# A minibinder along the strand edge of Tindallia thioredoxin

A phenylalanine, set in a loop just after an arginine, marked one end of the binding site on this thioredoxin from Tindallia. From there the site ran back along an exposed β-strand, with a helix on one side and a greasy loop on the other. The binder was a 94-residue miniprotein.

Target sequence: MIKINTMKMWEACIEKQRIAMLYIGVTSCNVCHAMKPKIEKEMEKDPKVGIFEVNLDEIPEISGKHLVFAVPTLILFCQGKEIYRASRFIDIKELGMRLKVEVER

Starting binder sequence: GIKARIFVNLKKGSVSFYVDLPDEEREALSELAAGMALILMIADKPGLTPEETRDALLEFMKSFVKKNPGIDVAKELLAQFEAQEGDEIDMIVN

A model of the two together, with the target as the first chain:
């Protein structure tokens, strides 16, 4: 995953990708840390998807921008528009099936 | 095809959301899903039962529909939430 360090960086990254994934967590979130390697392994299958991570402790503005009030949260964007979101627990099988559909469009 | 889906697992405390709708409805449903996720996070700390959590989600969805009367897809999702029982609630609008 590419770490997003500023809101400006995020805005540039999302503009450049047809399909972007944003993984949102906080430092104190053990579930966020445990889910990350599982998501990375699943995402290796889809090299056309931009995969990004943000820590809300570092960029709290993401919470207001994307309406993120629970962690972990994973959001898929197609052409900059949200098409999928999962919060608190990320079902890797559900994510993989959604990505397959969107990549093949 | 599917226009919107919200899937809630009350046992795991998770919500997922898919949308293929114009901007106004898409943004409203993102707001609905985000609010449901917040309720699931809050319910986890005091150890609410799945039934108590379901009731909290139901009251939130009713309030959301009342505050957003022009968002018909939200009304359909609410109706499907009310029609389902158990720990998994799968709301799909075609």
């Amino acid at each position: 995953m590419i770490k997003i360090n500023t809101m400006k960086m995020w805005e540039a990254c999302i503009e450049k990708q047809r399909i972007a994934m944003l993984y949102i967590g906080v430092t104190s979130c053990n579930v966020c840390h445990a889910m990350k390697p599982k998501i990375e392994k699943e995402m290796e299958k889809d090299p056309k998807v931009g995969i990004f991570e943000v820590n809300l402790d570092e960029i709290p503005e993401i919470s207001g921008k994307h309406l993120v009030f629970a962690v972990p949260t994973l959001i898929l964007f197609c052409q900059g528009k949200e098409i999928y979101r999962a919060s608190r627990f990320i079902d890797i099988k559900e994510l993989g099936m959604r990505l397959k559909v969107e990549v093949e469009r | 095809g599917i226009k919107a889906r919200i899937f809630v697992n009350l046992k795991k405390g998770s919500v997922s959301f898919y949308v293929d709708l114009p901007d106004e409805e898409r943004e409203a449903l993102s707001e609905l899903a985000a609010g449901m996720a917040l309720i699931l996070m809050i319910a986890d700390k005091p150890g609410l039962t799945p039934e108590e959590t379901r009731d909290a989600l139901l009251e939130f969805m009713k309030s959301f529909v009342k505050k957003n009367p022009g968002i018909d897809v939200a009304k359909e999702l609410l109706a499907q939430f009310e029609a389902q029982e158990g720990d998994e609630i799968d709301m799909i609008v075609n």

All structures and outcomes here were computed, and no affinity was measured.

The binder's second strand paired with the target's edge strand, with backbone hydrogen bonds from V15, F17 and V19 to target S87, R85 and I83, respectively. That phenylalanine, target F89, lay against binder K12 and S14. The binder's first helix ran alongside, from target K81 past L67 and F69 to R88. Each variant was made from, and compared with, the best design so far, which I call the template.

## The paired strands

F17R was predicted to destabilize the complex. Binder F17 had rested against target R85. The arginine kept the backbone hydrogen bond and gained a salt bridge to target E82, and binder A33 came against R85, but the new positive charge also sat close to R85. That repulsion and the loss of a nonpolar surface probably outweighed the gains.

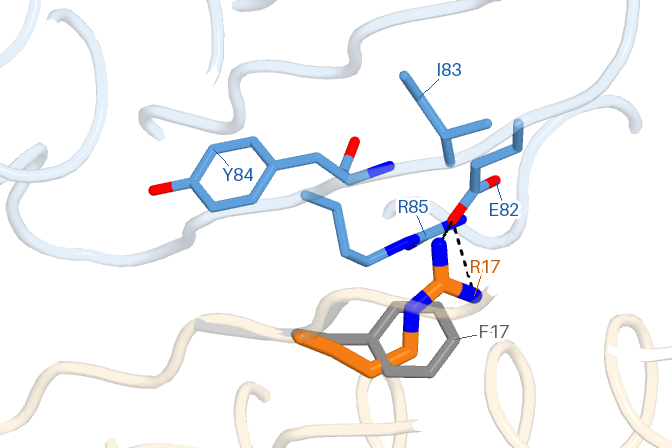
F17R beside target E82, I83, Y84 and R85, with the old side chain gray, the new one orange and target residues blue. Here and below, any dashes link polar atoms that lie close in one sampled model; the text goes by what most predictions agree on, which may be fewer bonds.

R5Q/F17W ranked far lower, with no reliable placement of the binder. R5, on the binder's first strand, had formed a salt bridge with target E94, which neutral glutamine cannot do, and tryptophan added bulk where F17 had met R85. Either mutation, or both, could have been responsible.

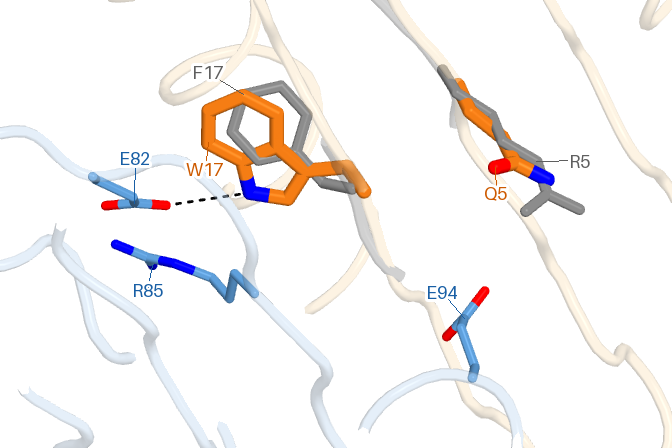
R5Q/F17W with target E82, R85 and E94.

S16I/L40M was much less likely to bind, by the model, and its position on the target was uncertain. Binder S16 had nestled against target Y84 and A86 and hydrogen-bonded to E94, while L40, on the first helix, only grazed R88. A larger side chain with no hydroxyl at 16 was the natural suspect, but the mutations were not separated.

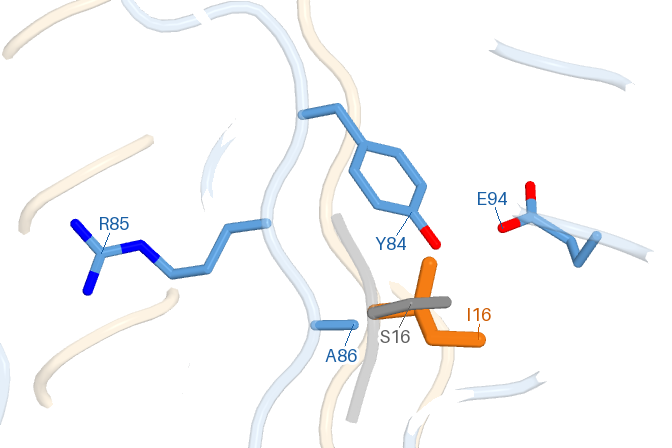
S16I with target Y84, R85, A86 and E94.

## The first helix

D44E left the ranking essentially unchanged, and the starting design remained the template. Both acids formed a salt bridge with target R88, whose long, flexible side chain could presumably accommodate the extra methylene.

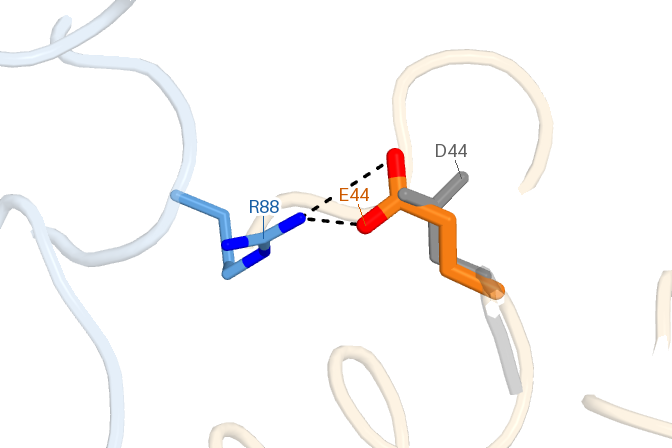
D44E opposite target R88.

With R26K, predicted affinity fell sharply, and the model could not settle on a docked arrangement. Binder R26 had lain along target K81 despite their like charges. Lysine kept the charge, so the loss suggested a need for arginine's reach or its flat, hydrogen-bonding guanidinium group.

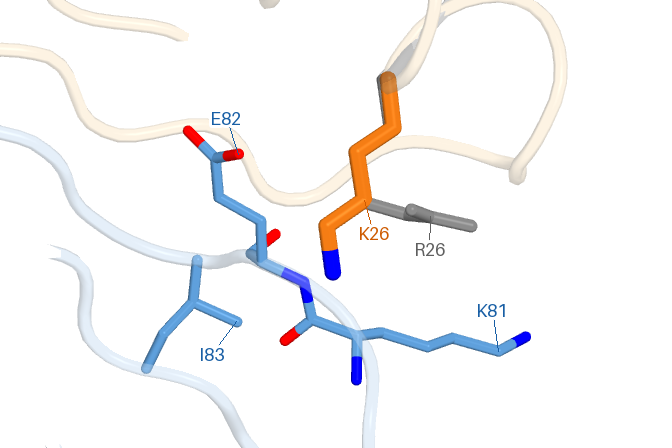
R26K, laid onto the earlier design's pose, with target K81, E82 and I83.

D23F was predicted to destabilize the complex severely and gave no dependable binding geometry. Binder D23 had formed a salt bridge with target K81. Phenylalanine removed that pairing, and perhaps also a charge that had made the closeness of R26 and K81 tolerable.

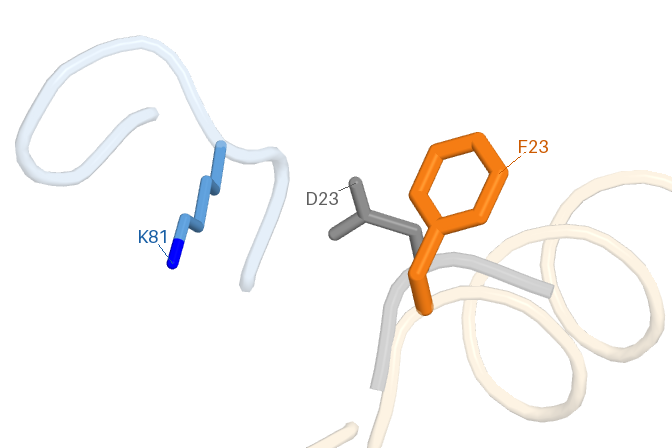
D23F near target K81.

E31N ranked much lower. Binder E31 had leaned against target L67, and asparagine still did, so the contacts did not explain the drop. Asparagine is shorter, uncharged and less at home in a helix, any of which might have mattered.

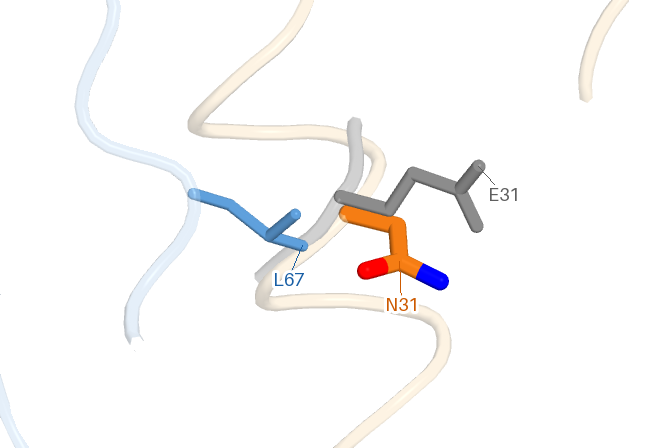
E31N beside target L67.

## Along the binder's second strand

Y18F ranked level with the template and was not adopted. The ring stayed against R98 on the target's helix, while the hydrogen bond to target R105 went with the hydroxyl. That bond apparently added little.

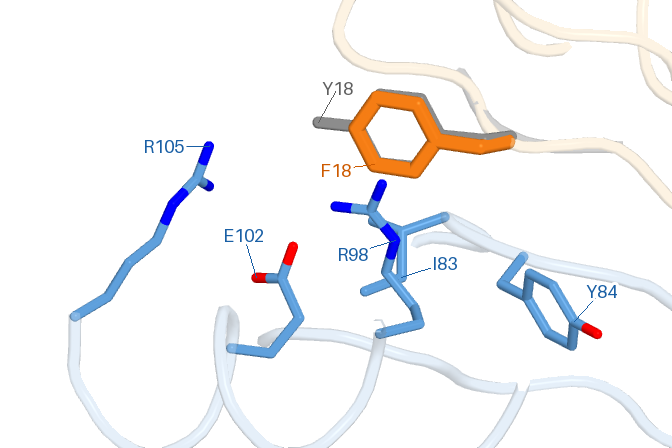
Y18F among target I83, Y84, R98, E102 and R105.

With V15L, predicted affinity fell. The backbone hydrogen bond to target S87 survived, but elsewhere binder Y18 gained a hydrogen bond to R98 and binder S30 lost its bond to E82. Leucine is larger and less suited to strands than β-branched valine, and may have shifted the fit slightly.

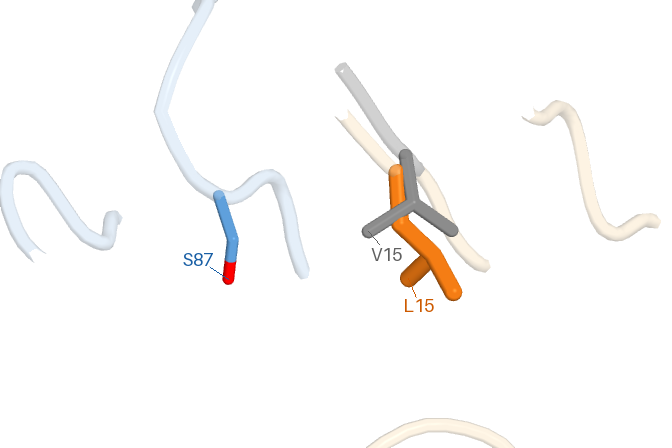
V15L next to target S87.

G13V was far less likely to bind, by the model. Glycine and valine alike only brushed target S87 and R88, so the contacts offered no explanation. Just after a binder loop, this position may need a backbone conformation that glycine adopts easily and valine does not.

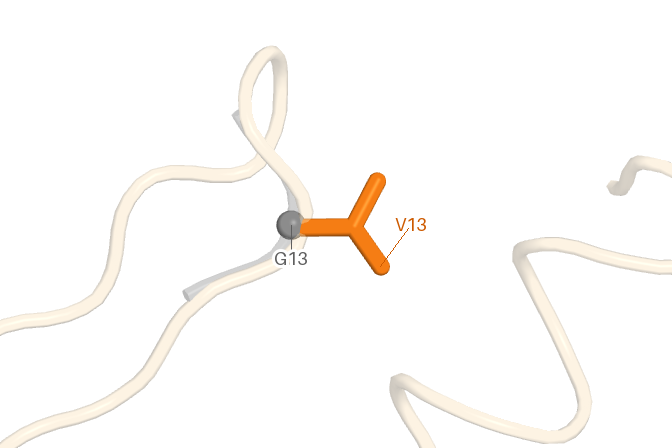
G13V, with no target residue close enough to be drawn.

## The second helix and the loop beside F89

E59K was predicted to stabilize the complex and became the template. Neither residue, on the binder's second helix, made a steady contact with the target. The charge reversal may have acted on the binder's own fold or through longer-range electrostatics, but the contacts could not say.

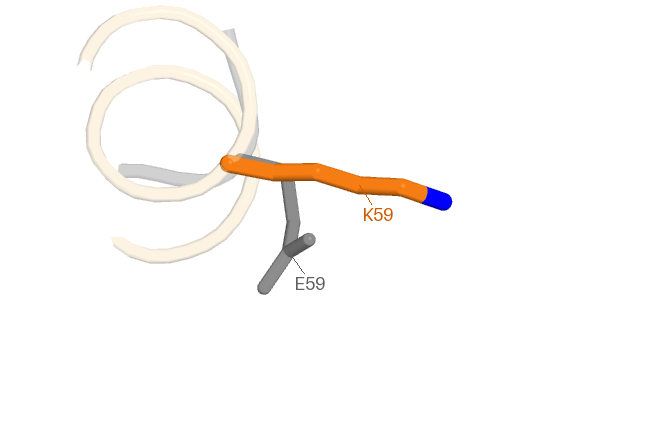
E59K, with no target residue near enough to be shown.

K12V made no appreciable difference to the ranking, so the lysine stayed. Valine met target F89 just as lysine had, suggesting that this ring needed only some aliphatic surface from the binder's loop.

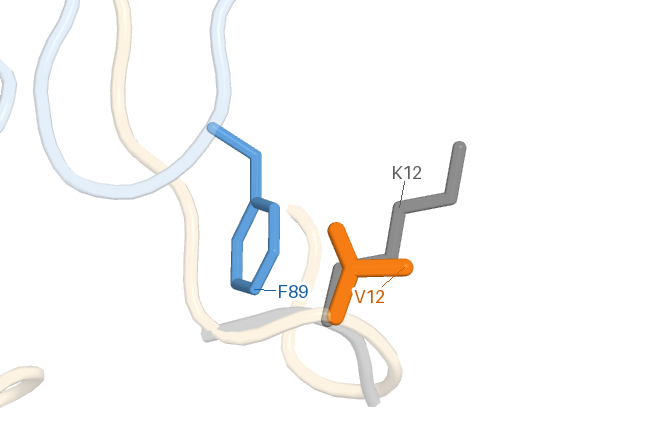
K12V against target F89.

## The first helix and the target's charged edge

R26Y ranked far lower and could not be docked with confidence. In the current template, binder R26 lay against target K81 and hydrogen-bonded to the backbone of E82. With lysine and tyrosine both faring badly, neither positive charge nor a flat side chain seemed sufficient, and the guanidinium's grip on that backbone was a plausible reason.

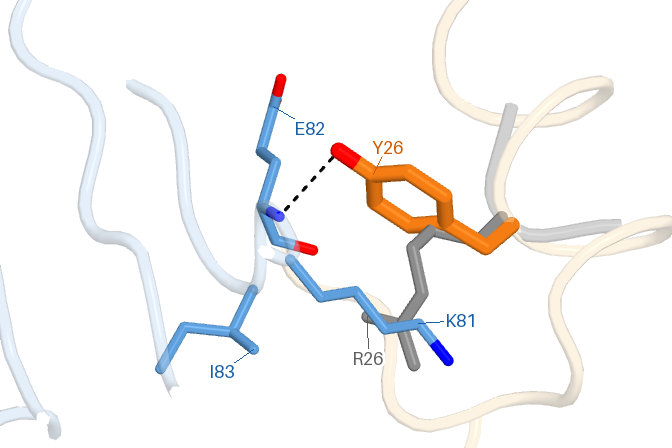
R26Y with target K81, E82 and I83.

With S30K/M41D, predicted affinity rose, and both mutations joined E59K in the template. Binder S30 had hydrogen-bonded to target E82, whereas lysine stretched against both E82 and L67. Binder M41 had touched target F69, A70 and R88; aspartate gave up F69, kept A70 and formed a salt bridge with R88. That arginine also gained a hydrogen bond to the backbone of binder G13 and closer contact with D44. Better enclosure of R88 was an attractive explanation, though neither mutation was tested alone.

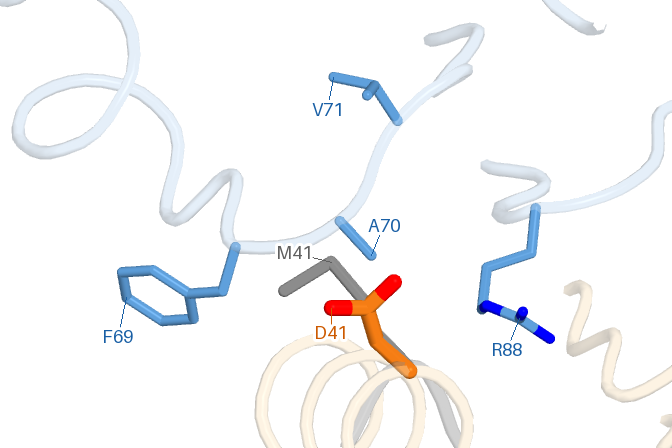
M41D with target F69, A70, V71 and R88.

## Around R85 and R88

F17Y/D41Q ranked about the same as the template and was set aside. Tyrosine kept the interactions with target R85 and reached E82 with a hydrogen bond, while glutamine stayed against A70 and turned the R88 salt bridge into a hydrogen bond. Binder Y18 hydrogen-bonded to target R105, and binder K30 touched H66 but also neared the like-charged R85. Gains and losses may have cancelled, or both mutations may have been neutral.

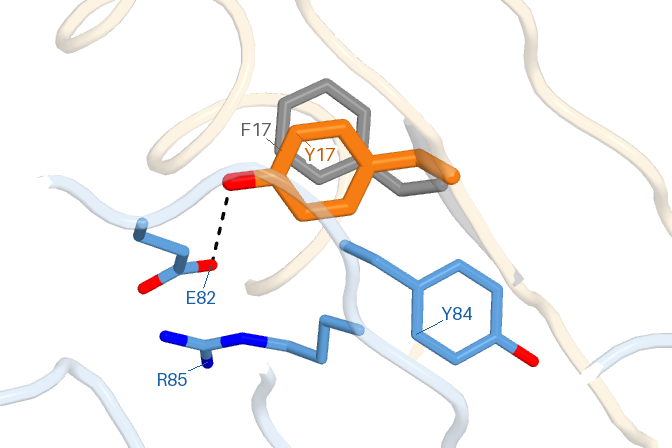
F17Y with target E82, Y84 and R85.

D44E, now with D41 nearby, again left predicted affinity about where it was and was not kept. Glutamate preserved the salt bridge but lost aspartate's snug contact with target R88, and binder E31 slipped off L67. Either acid seemed to serve.

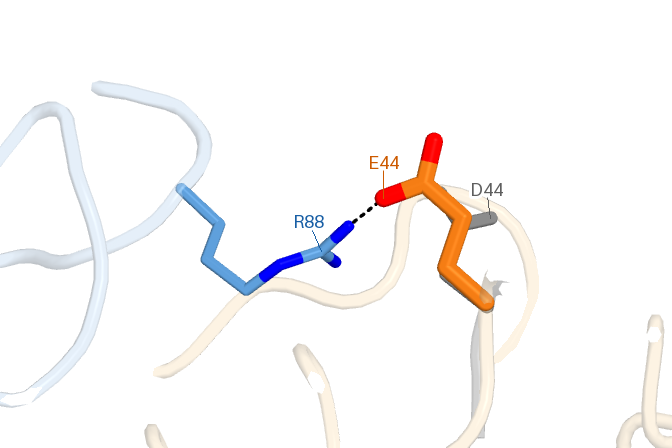
D44E with target R88.

F17M was predicted to stabilize the complex and became the template. Methionine retained both the backbone hydrogen bond and the side-chain contact with target R85. Binder A33 also closed against R85, and Y18 hydrogen-bonded to R105, though each contact had appeared before in variants that brought no gain. A flexible, uncharged chain may simply have fitted beside R85 better than a rigid ring or another arginine.

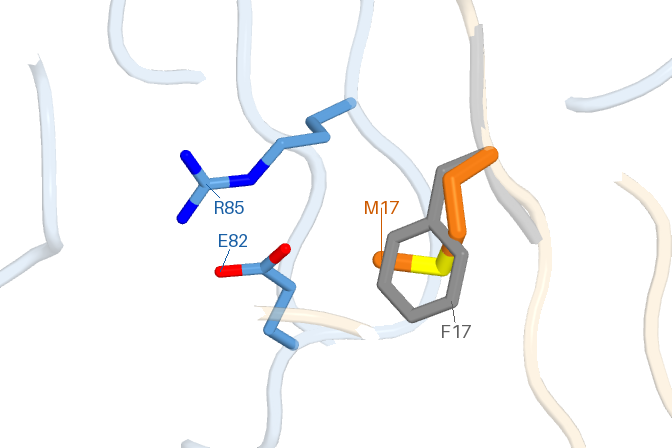
F17M with target E82 and R85.

## What the target wants

The best design carried F17M/S30K/M41D/E59K. It ranked far higher than the start, and its interface was modelled with confidence.

Final binder sequence: GIKARIFVNLKKGSVSMYVDLPDEEREALKELAAGMALILDIADKPGLTPEETRDALLKFMKSFVKKNPGIDVAKELLAQFEAQEGDEIDMIVN

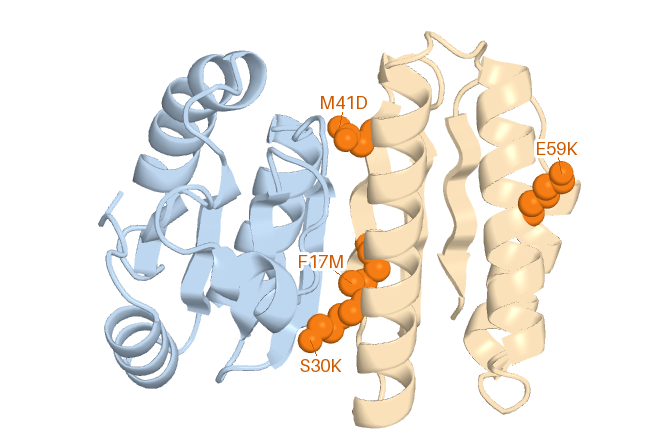
The whole final complex, with the target pale blue, the binder pale orange and side chains that differ from the start as orange spheres.

The predictions favored a binder strand paired with target I83, R85 and S87, with glycine at binder position 13, valine at 15 and a flexible nonpolar side chain at 17. Position 18 accepted either tyrosine or phenylalanine against target R98, and position 12 either lysine or valine against F89. Binder R5 and S16, both facing target E94, looked worth keeping, although each was changed only alongside another mutation.

On the first helix, the model favored D23 and R26 at target K81 and E82, and E31 against L67, with the untested A34 and L38 covering F69. It preferred K30 and D41 as a pair, placing acids at 41 and 44 around target R88, though the charge at 41 was not shown to be essential. Lysine at 59 helped from outside the interface.

The predictions argued against arginine at 17, leucine at 15, valine at 13, asparagine at 31, losing the acid at 23, and replacing R26, even with lysine.